The target was a bacterial gamma-glutamylcyclotransferase AIG2-like domain-containing protein, possibly a single domain of it.

Target sequence: MIKIHYFYFMRVDFMSKTYTEKLFSYGTLRYEKVQIANFGRKMQGQEDVLQGFKLTTIEIKNSAVVATSGDNFHPIISYTGNPSDKVPGIVFTISKEELAQADKYEVSEYKRVNVKLNSGVNAWVYINAQDLYGNNQAKS

Starting nanobody, numbered sequentially along the chain: EVQLVESGGGVVQPGGSLRLSCVASRIISSTIEMAWYRQTPGNQRDWLATIFISGRQFYADSVKGRFTVSRDNAKNTVYLQMNSLRPEDTALYYCRDDDRGYWGQGTLVTVSS

Computed backbone of the complex, before any changes:
């Protein structure tokens, strides 16, 4: 009985696993090696653009993240509100479990916010943790 | 494993043109995002242009109207057409496979009289 319920639960989870989350990546989460290390799979994505943000770089000091990405300097974006500022990138469809893994990979210099992309897709994106953007998303 | 080899750099006078090529060792027809960067001595690499698999193109303000990125997936090649070159365009130019995080070795462009 317990084994039957466990097997049914495991089978339902496996067969019903859904990729409901949209993640826009302009950085190292696009890399095949980063995807395999964090998600165990190469992801397929679609091109998209985020307006109103400007890309710079930061130095990553976390040695495990640097070893995975192969780069000490990672891109980071901050909100400008200027429609001429555009960030090209790739939107991926991922599971909630994979989104949690992305949260673990992205260090404390980043925070995750929801944005609307140029395509009209609502997606998660990692931005500068010190940015005020996204703080207004909970305003009533 | 993907190798990227840039070529077409050289010495050119101000106002001149160069066409850079980036040849990949493997098929790039499924690569969503290819890009060009440049680096001057002692400075960070600057993004210049991105070309999506769809053919959509994006440019840094410093090169808009002067540089054109294109891709020929049948030849596994990305191009950067550089027109109206200026002395400040002197740099080492890199191609990048944004999907995989691979860089080319670079090709030098020198704009001087």
């Amino acid at each position: 009985m317990i084994k039957i319920h466990y097997f049914y639960f495991m089978r339902v989870d496996f067969m019903s696993k859904t990729y409901t989350e949209k993640l826009f990546s302009y950085g190292t989460l696009r890399y095949e090696k980063v995807q395999i290390a964090n998600f165990g799979r190469k992801m397929q994505g679609q091109e998209d653009v985020l307006q109103g943000f400007k890309l710079t770089t930061i130095e990553i000091k976390n040695s495990a993240v640097v070893a995975t990405s192969g780069d000490n300097f990672h891109p980071i974006i901050s909100y400008t509100g200027n429609p001429s500022d555009k960030v090209p990138g790739i939107v991926f469809t991922i599971s909630k479990e994979e989104l949690a893994q992305a949260d673990k990979y992205e260090v404390s210099e980043y925070k995750r916010v929801n944005v609307k992309l140029n395509s009209g897709v609502n997606a998660w994106v990692y931005i500068n943790a010190q940015d005020l953007y996204g703080n207004n998303q909970a305003k009533s | 494993e993907v190798q990227l080899v840039e070529s077409g750099g050289g010495v050119v006078q101000p106002g001149g043109s160069l066409r850079l090529s980036c040849v990949a060792s493997r098929i790039i027809s499924s690569t969503i995002e290819m890009a060009w960067y440049r680096q001057t001595p002692g400075n960070q690499r600057d993004w210049l242009a991105t070309i999506f698999i769809s053919g959509r193109q994006f440019y840094a303000d410093s090169v808009k109207g002067r540089f054109t990125v294109s891709r020929d997936n049948a030849k596994n090649t990305v191009y950067l057409q550089m027109n109206s070159l200026r002395p400040e365009d002197t740099a080492l130019y890199y191609c990048r496979d944004d999907d995989r995080g691979y860089w080319g070795q670079g090709t030098l462009v020198t704009v001087s009289s």

All structures and binding effects described here came from prediction, and none from measurement.

The first candidate carried the swap R56W in the nanobody's CDR2 and was far less likely to bind, by the model. R56 had only grazed target E47 and V49, yet with tryptophan there, no reliable complex was predicted. Such light contacts did not explain so large a loss, and the starting design remained the parent sequence, the basis for the next candidate.

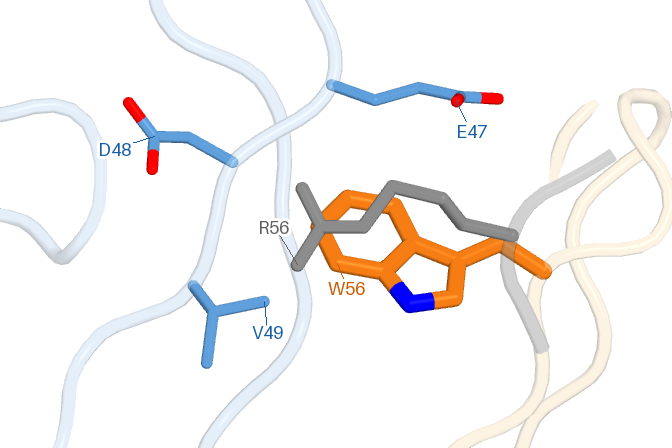
The R56W swap near target E47, D48 and V49, with the old side chain in gray, the new one in orange and target residues in blue. Dashes in these pictures mark polar contacts in a single prediction; the text follows the consensus of the predictions, so the two can differ.

I53V, also in CDR2, made the nanobody more likely to bind in the model. Valine is isoleucine shortened by one carbon, and both merely brushed target E47, so the contacts offered no reason for the gain. V53 became part of the parent sequence.

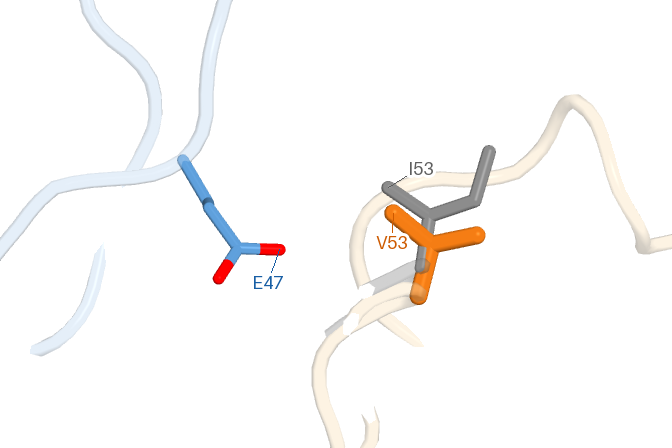
The I53V swap beside target E47.

The next candidate combined E33M in CDR1 with R56W, and the model judged it far more likely to bind. Binder E33 had formed a salt bridge with target R30 and rested against G89. Methionine gave up the bridge but lay against target R30, P88, G89 and I90, a largely nonpolar surface suited to a flexible, uncharged side chain. Binder R56, which in this parent sat near the like charge of target K86, gave way to a tryptophan touching V49, while binder F52 gained contact with target D48.

Better nonpolar packing and relief of repulsion were plausible causes, but neither swap could take the credit alone. R56W had fared badly without V53 and M33, which suggested that its effect depended on its neighbors. Both swaps were carried forward.

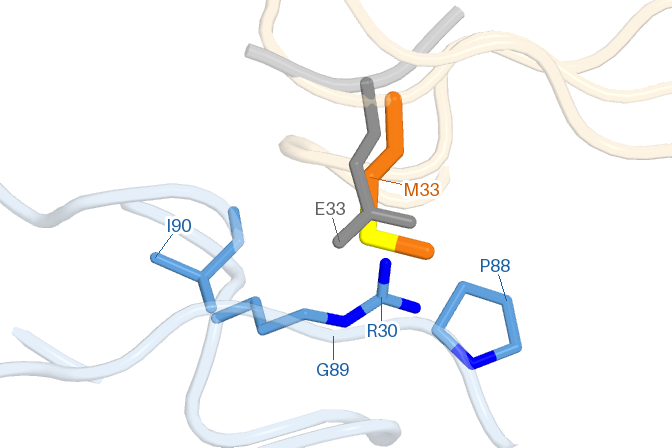
The E33M swap with target R30, P88, G89 and I90.

With D98S in CDR3, the nanobody became much less likely to bind, by the model. Serine kept the backbone hydrogen bond to target R30 but lost the salt bridge, which binder D99 took up. Farther off, binder F52 lost touch with target D48 and V49, and binder D61 came near the like charge of target D85. These wider changes may have mattered more than the lost charge itself. The parent sequence kept D98.

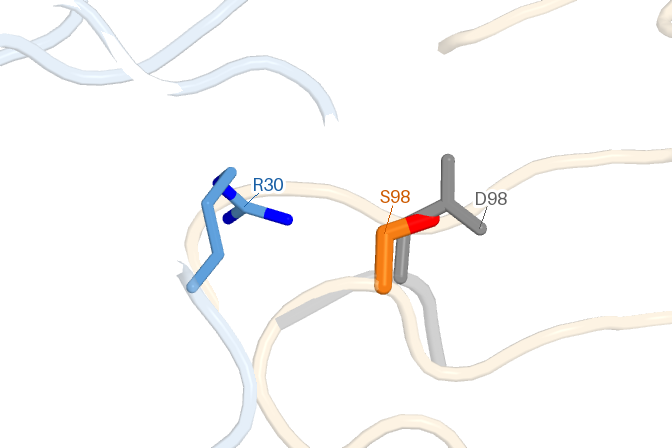
The D98S swap beside target R30.

S54V in CDR2 left the candidate far less likely to bind, according to the model. Binder S54 had hydrogen-bonded to target E47 through both its backbone and its side chain, and the valine version yielded no trustworthy complex. A branched hydrocarbon cannot replace a hydroxyl as the partner of a carboxylate, which probably contributed. Serine stayed.

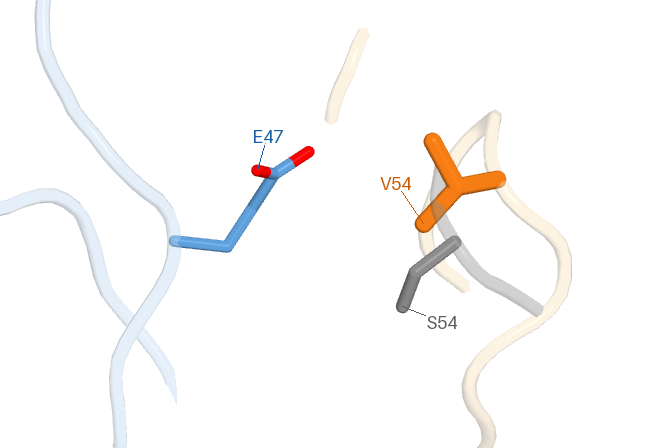
The S54V swap beside target E47.

After D99E in CDR3, the model found binding about as likely as before. Binder D99 had shared a backbone-to-backbone hydrogen bond with target Y31, whereas the longer glutamate leaned on target I90. Binder R100 gained a backbone bond with target E32, and binder I32 and R96 gained packing against target G45 and Y31, respectively. The loop seemed to trade one set of contacts for an equivalent one, and the swap was not adopted.

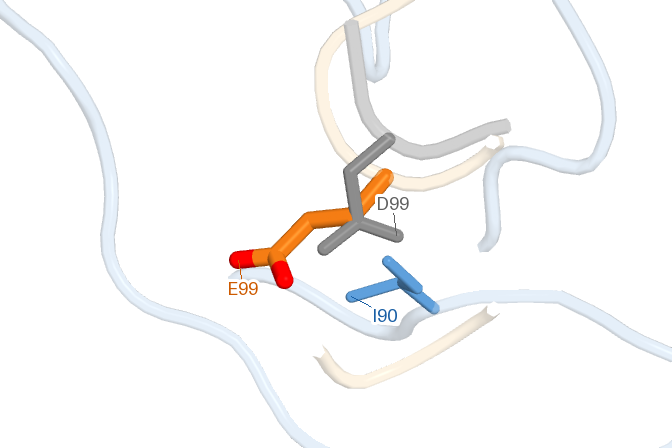
The D99E swap beside target I90.

F52Y added a hydroxyl to a CDR2 ring, and the model rated the result far less likely to bind. Binder F52 had spread across target E47, D48, V49 and P88. Tyrosine gained hydrogen bonds to the backbone of D48 and G89 but lost V49. A buried hydroxyl must shed its water, and the new bonds may not have repaid that cost and the lost nonpolar contact. Phenylalanine was retained.

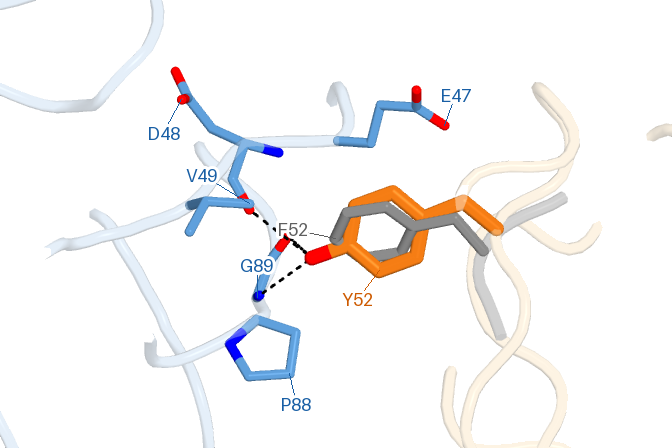
The F52Y swap among target E47, D48, V49, P88 and G89.

Lysine at the same position, F52K, also made binding far less likely in the model. No dependable binding arrangement emerged. Although target E47 and D48 are acidic, the patch apparently favored a flat, nonpolar ring over a flexible chain with a positive tip. The parent sequence was unchanged.

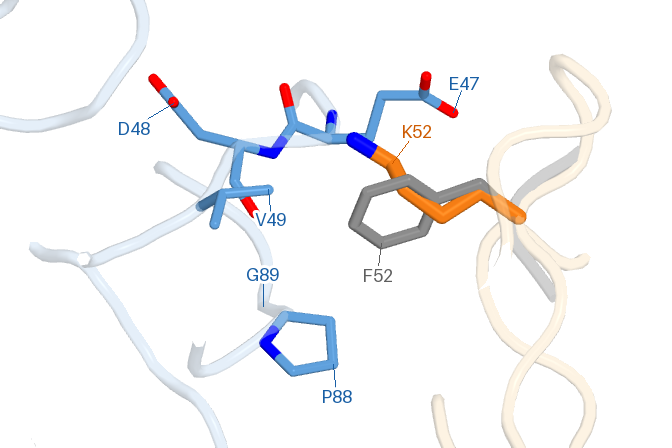
The F52K variant laid onto the parent's pose, with target E47, D48, V49, P88 and G89.

The candidate bearing R100N in CDR3 was more likely to bind, by the model. Binder R100 had made a salt bridge with target E32 but also lay near the positive K42. Neutral asparagine hydrogen-bonded to the backbone of E32 instead, and binder R96 lost a salt bridge with target D71. Escaping the repulsion while keeping a polar link may have outweighed the lost bridges. N100 joined the parent sequence.

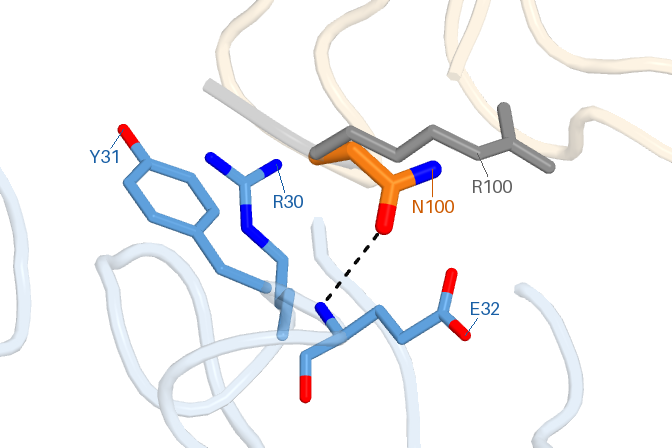
The R100N swap near target R30, Y31 and E32.

V53T and D98M came together, and by the model the pair was much less likely to bind. Threonine skimmed target E47 just as valine had. Methionine kept the backbone bond to target R30 and replaced the salt bridge with side-chain packing. Meanwhile binder M33 lost its contact with R30, and binder R96 exchanged its proximity to R30 for a salt bridge with target D71. The loss could not be assigned to either swap, and neither was kept.

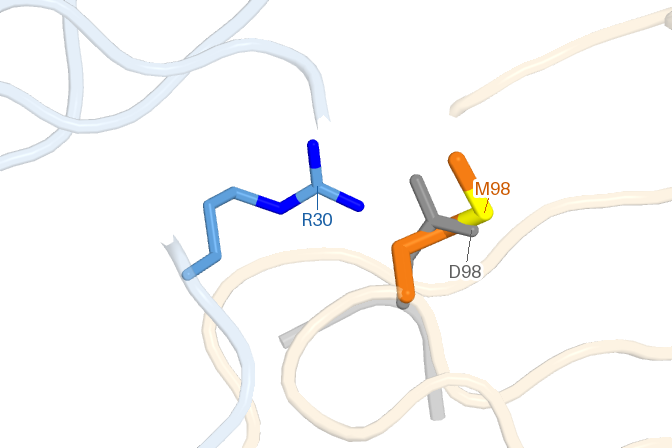
The D98M swap beside target R30.

S54P produced a candidate that the model considered far less likely to bind. The complex could not be placed with any certainty. Proline has neither a hydroxyl nor a backbone NH, and it restricts the shape of a loop. Together with the valine result, this suggested that the small serine and its bonding to target E47 were hard to replace, and S54 remained.

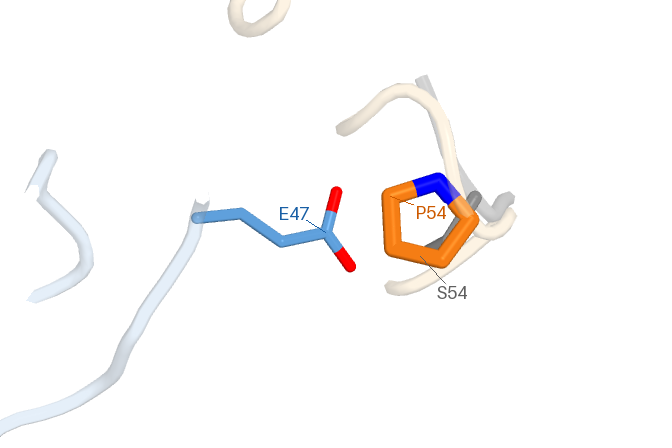
The S54P variant laid onto the parent's pose, beside target E47.

D98L left the nanobody about equally likely to bind in the model. Leucine preserved the backbone bond to target R30 without the salt bridge. Binder M33 again lost R30, and binder R96 again paired with target D71, relieving its repulsion with R30. The bridge from position 98 was therefore dispensable in this setting. Similar shifts had accompanied V53T with D98M, so they did not explain that candidate's decline. With no gain, D98 stayed.

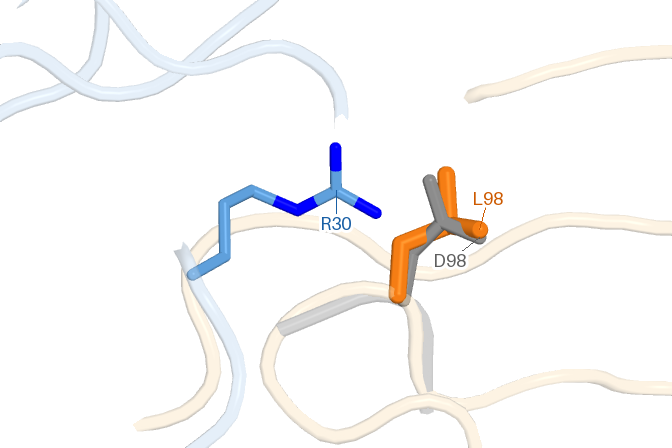
The D98L swap beside target R30.

Pairing F52T with R96K in CDR3 made the nanobody far less likely to bind, the model indicated. Threonine hydrogen-bonded to target E47 and still touched P88, but did not reach D48 or V49. Lysine kept the hydrogen bond that arginine had made to target Y31. The nanobody shifted on the target, with binder I32 losing target E47 and I90, and binder M33 losing R30. Removing the ring may have unseated it, though the swaps were not separated. Both were dropped.

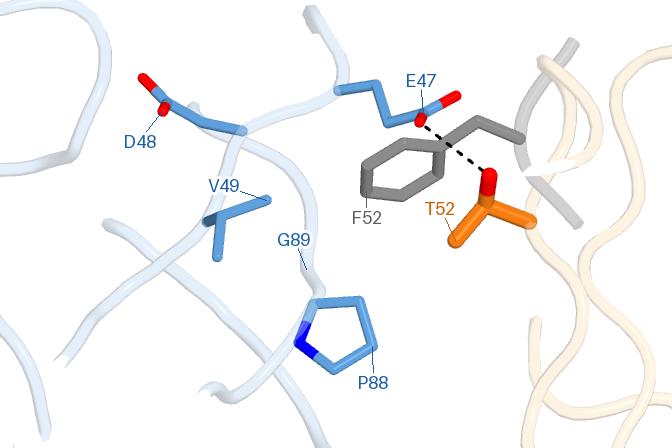
The F52T swap among target E47, D48, V49, P88 and G89.

For T50V in CDR2, the modelled likelihood of binding hardly moved. Valine, similar in shape to threonine but nonpolar, turned a glancing contact with target P88 into a closer one, while binder F52 lost target D48. The small changes may have offset each other, and the parent sequence kept T50.

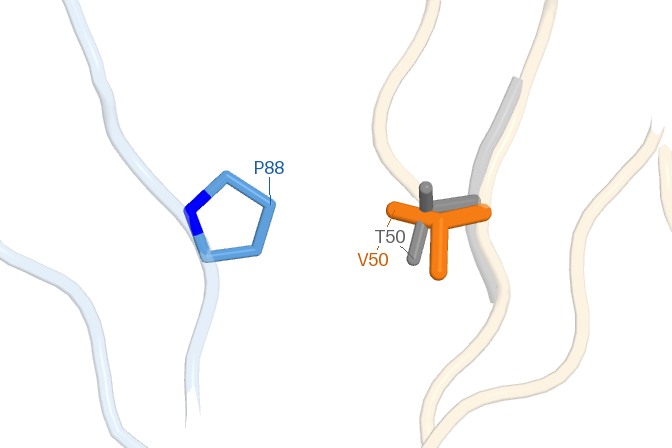
The T50V swap beside target P88.

A candidate with D99N and G101D, both in CDR3, was less likely to bind by the model. Position 99 stayed in only faint contact with target R30, Y31 and I90, now also brushing E32. Glycine had scarcely reached target Y31, whereas aspartate pressed against it and formed a salt bridge with target K33. These added contacts did not explain the decline. Losing glycine's backbone freedom was one possibility, but neither swap was isolated, and neither was carried forward.

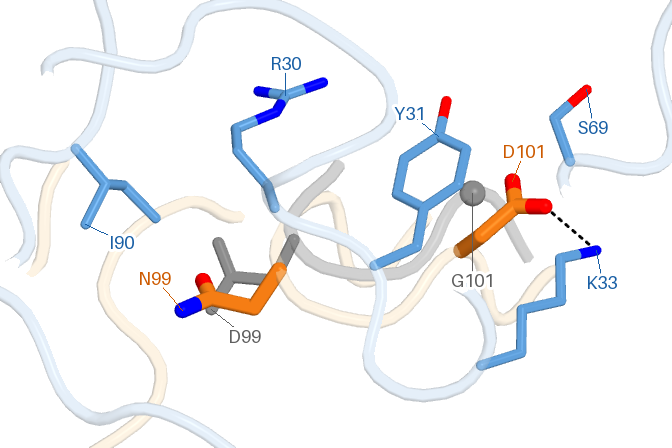
The D99N and G101D swaps near target R30, Y31, K33, S69 and I90.

With M33R and F52I together, binding became far less likely in the model. No credible complex was found. Binder M33 and F52 had jointly covered target R30, E47 to V49 and P88 to I90. Arginine would bring a positive charge toward R30, and isoleucine lacks the ring's broad face, so either could have been responsible. The parent sequence stood.

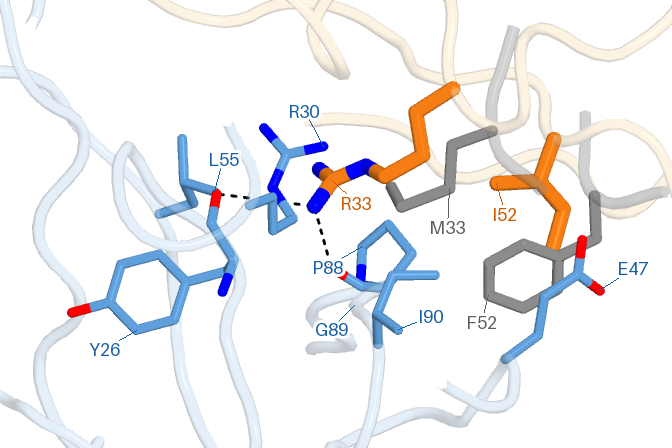
The M33R and F52I swaps with target Y26, R30, E47, L55, P88, G89 and I90.

The model scored I32M, in CDR1, as much less likely to bind. Binder I32 had nestled against target Q46, E47 and I90, and methionine kept only E47 and I90. Binder F52 slid from target D48 and V49 toward G89, and new contacts from binder Q44 to target T57 and binder D61 to target K54 did not make up the difference. The compact, branched isoleucine may have helped hold the neighboring loop in place, and it was retained.

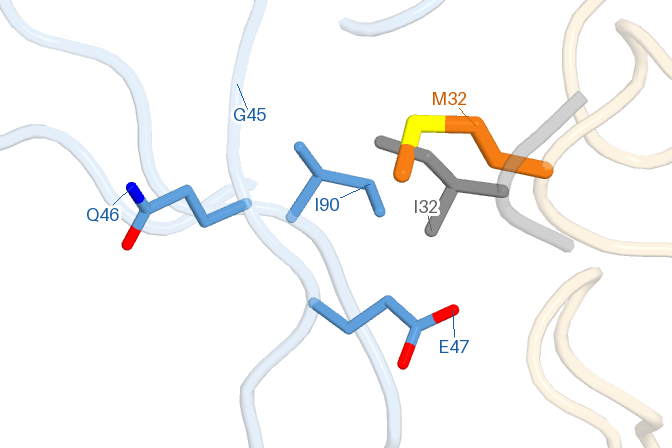
The I32M swap near target G45, Q46, E47 and I90.

D98Y gave a candidate far less likely to bind, by the model. Tyrosine kept the backbone bond to target R30 and lay against that residue in place of the salt bridge. However, binder S54 lost its backbone bond to target E47, and binder N100 lost its bond to target E32. Since leucine had been tolerated, the likelier problem was that the bulky ring disturbed contacts elsewhere. The swap was not kept.

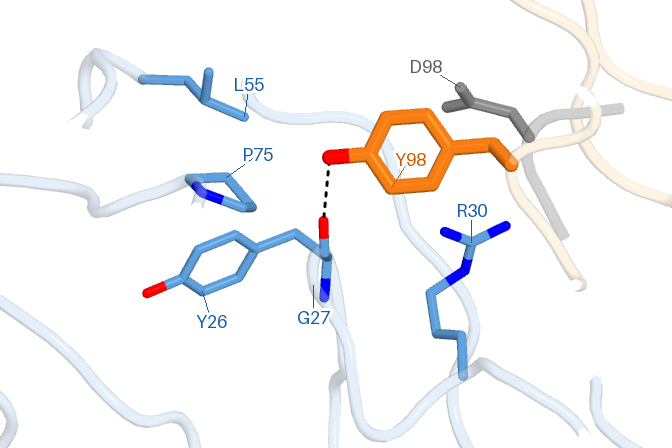
The D98Y swap with target Y26, G27, R30, L55 and P75.

The best design overall was thus the parent sequence carrying E33M, I53V, R56W and R100N. By the model it was far more likely to bind than the starting nanobody, and its interface was predicted with confidence.

Final sequence: EVQLVESGGGVVQPGGSLRLSCVASRIISSTIMMAWYRQTPGNQRDWLATIFVSGWQFYADSVKGRFTVSRDNAKNTVYLQMNSLRPEDTALYYCRDDDNGYWGQGTLVTVSS

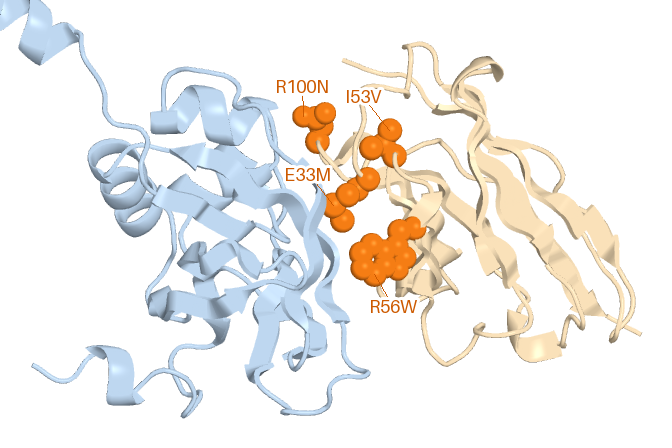
The whole final complex, with the target in pale blue, the binder in pale orange and the side chains that differ from the start as orange spheres.

The predictions favored nonpolar cover for the target surface formed by Q46 to V49 and P88 to I90. On the binder, that meant a branched isoleucine at 32 and phenylalanine at 52, with F58 also resting on target V49 and P88. Methionine at 33 and tryptophan at 56 were favored as a pair, alongside valine at 53. The polar anchors were binder S54 bonded to target E47, R96 to Y31, a neutral N100 to the backbone of E32, and the backbone of position 98 to R30. Aspartate or leucine served at 98, and conservative single swaps at 50 and 99 made little difference.

The predictions disfavored polar or charged replacements at binder position 52, loss of the serine at 54, methionine at 32, and serine or tyrosine at 98. They also suggested keeping positive side chains away from target K42 and K86. Extra hydrogen bonds and salt bridges did not by themselves improve predicted binding, and every candidate in which position 52 was seen to leave target V49 fared far worse in the model.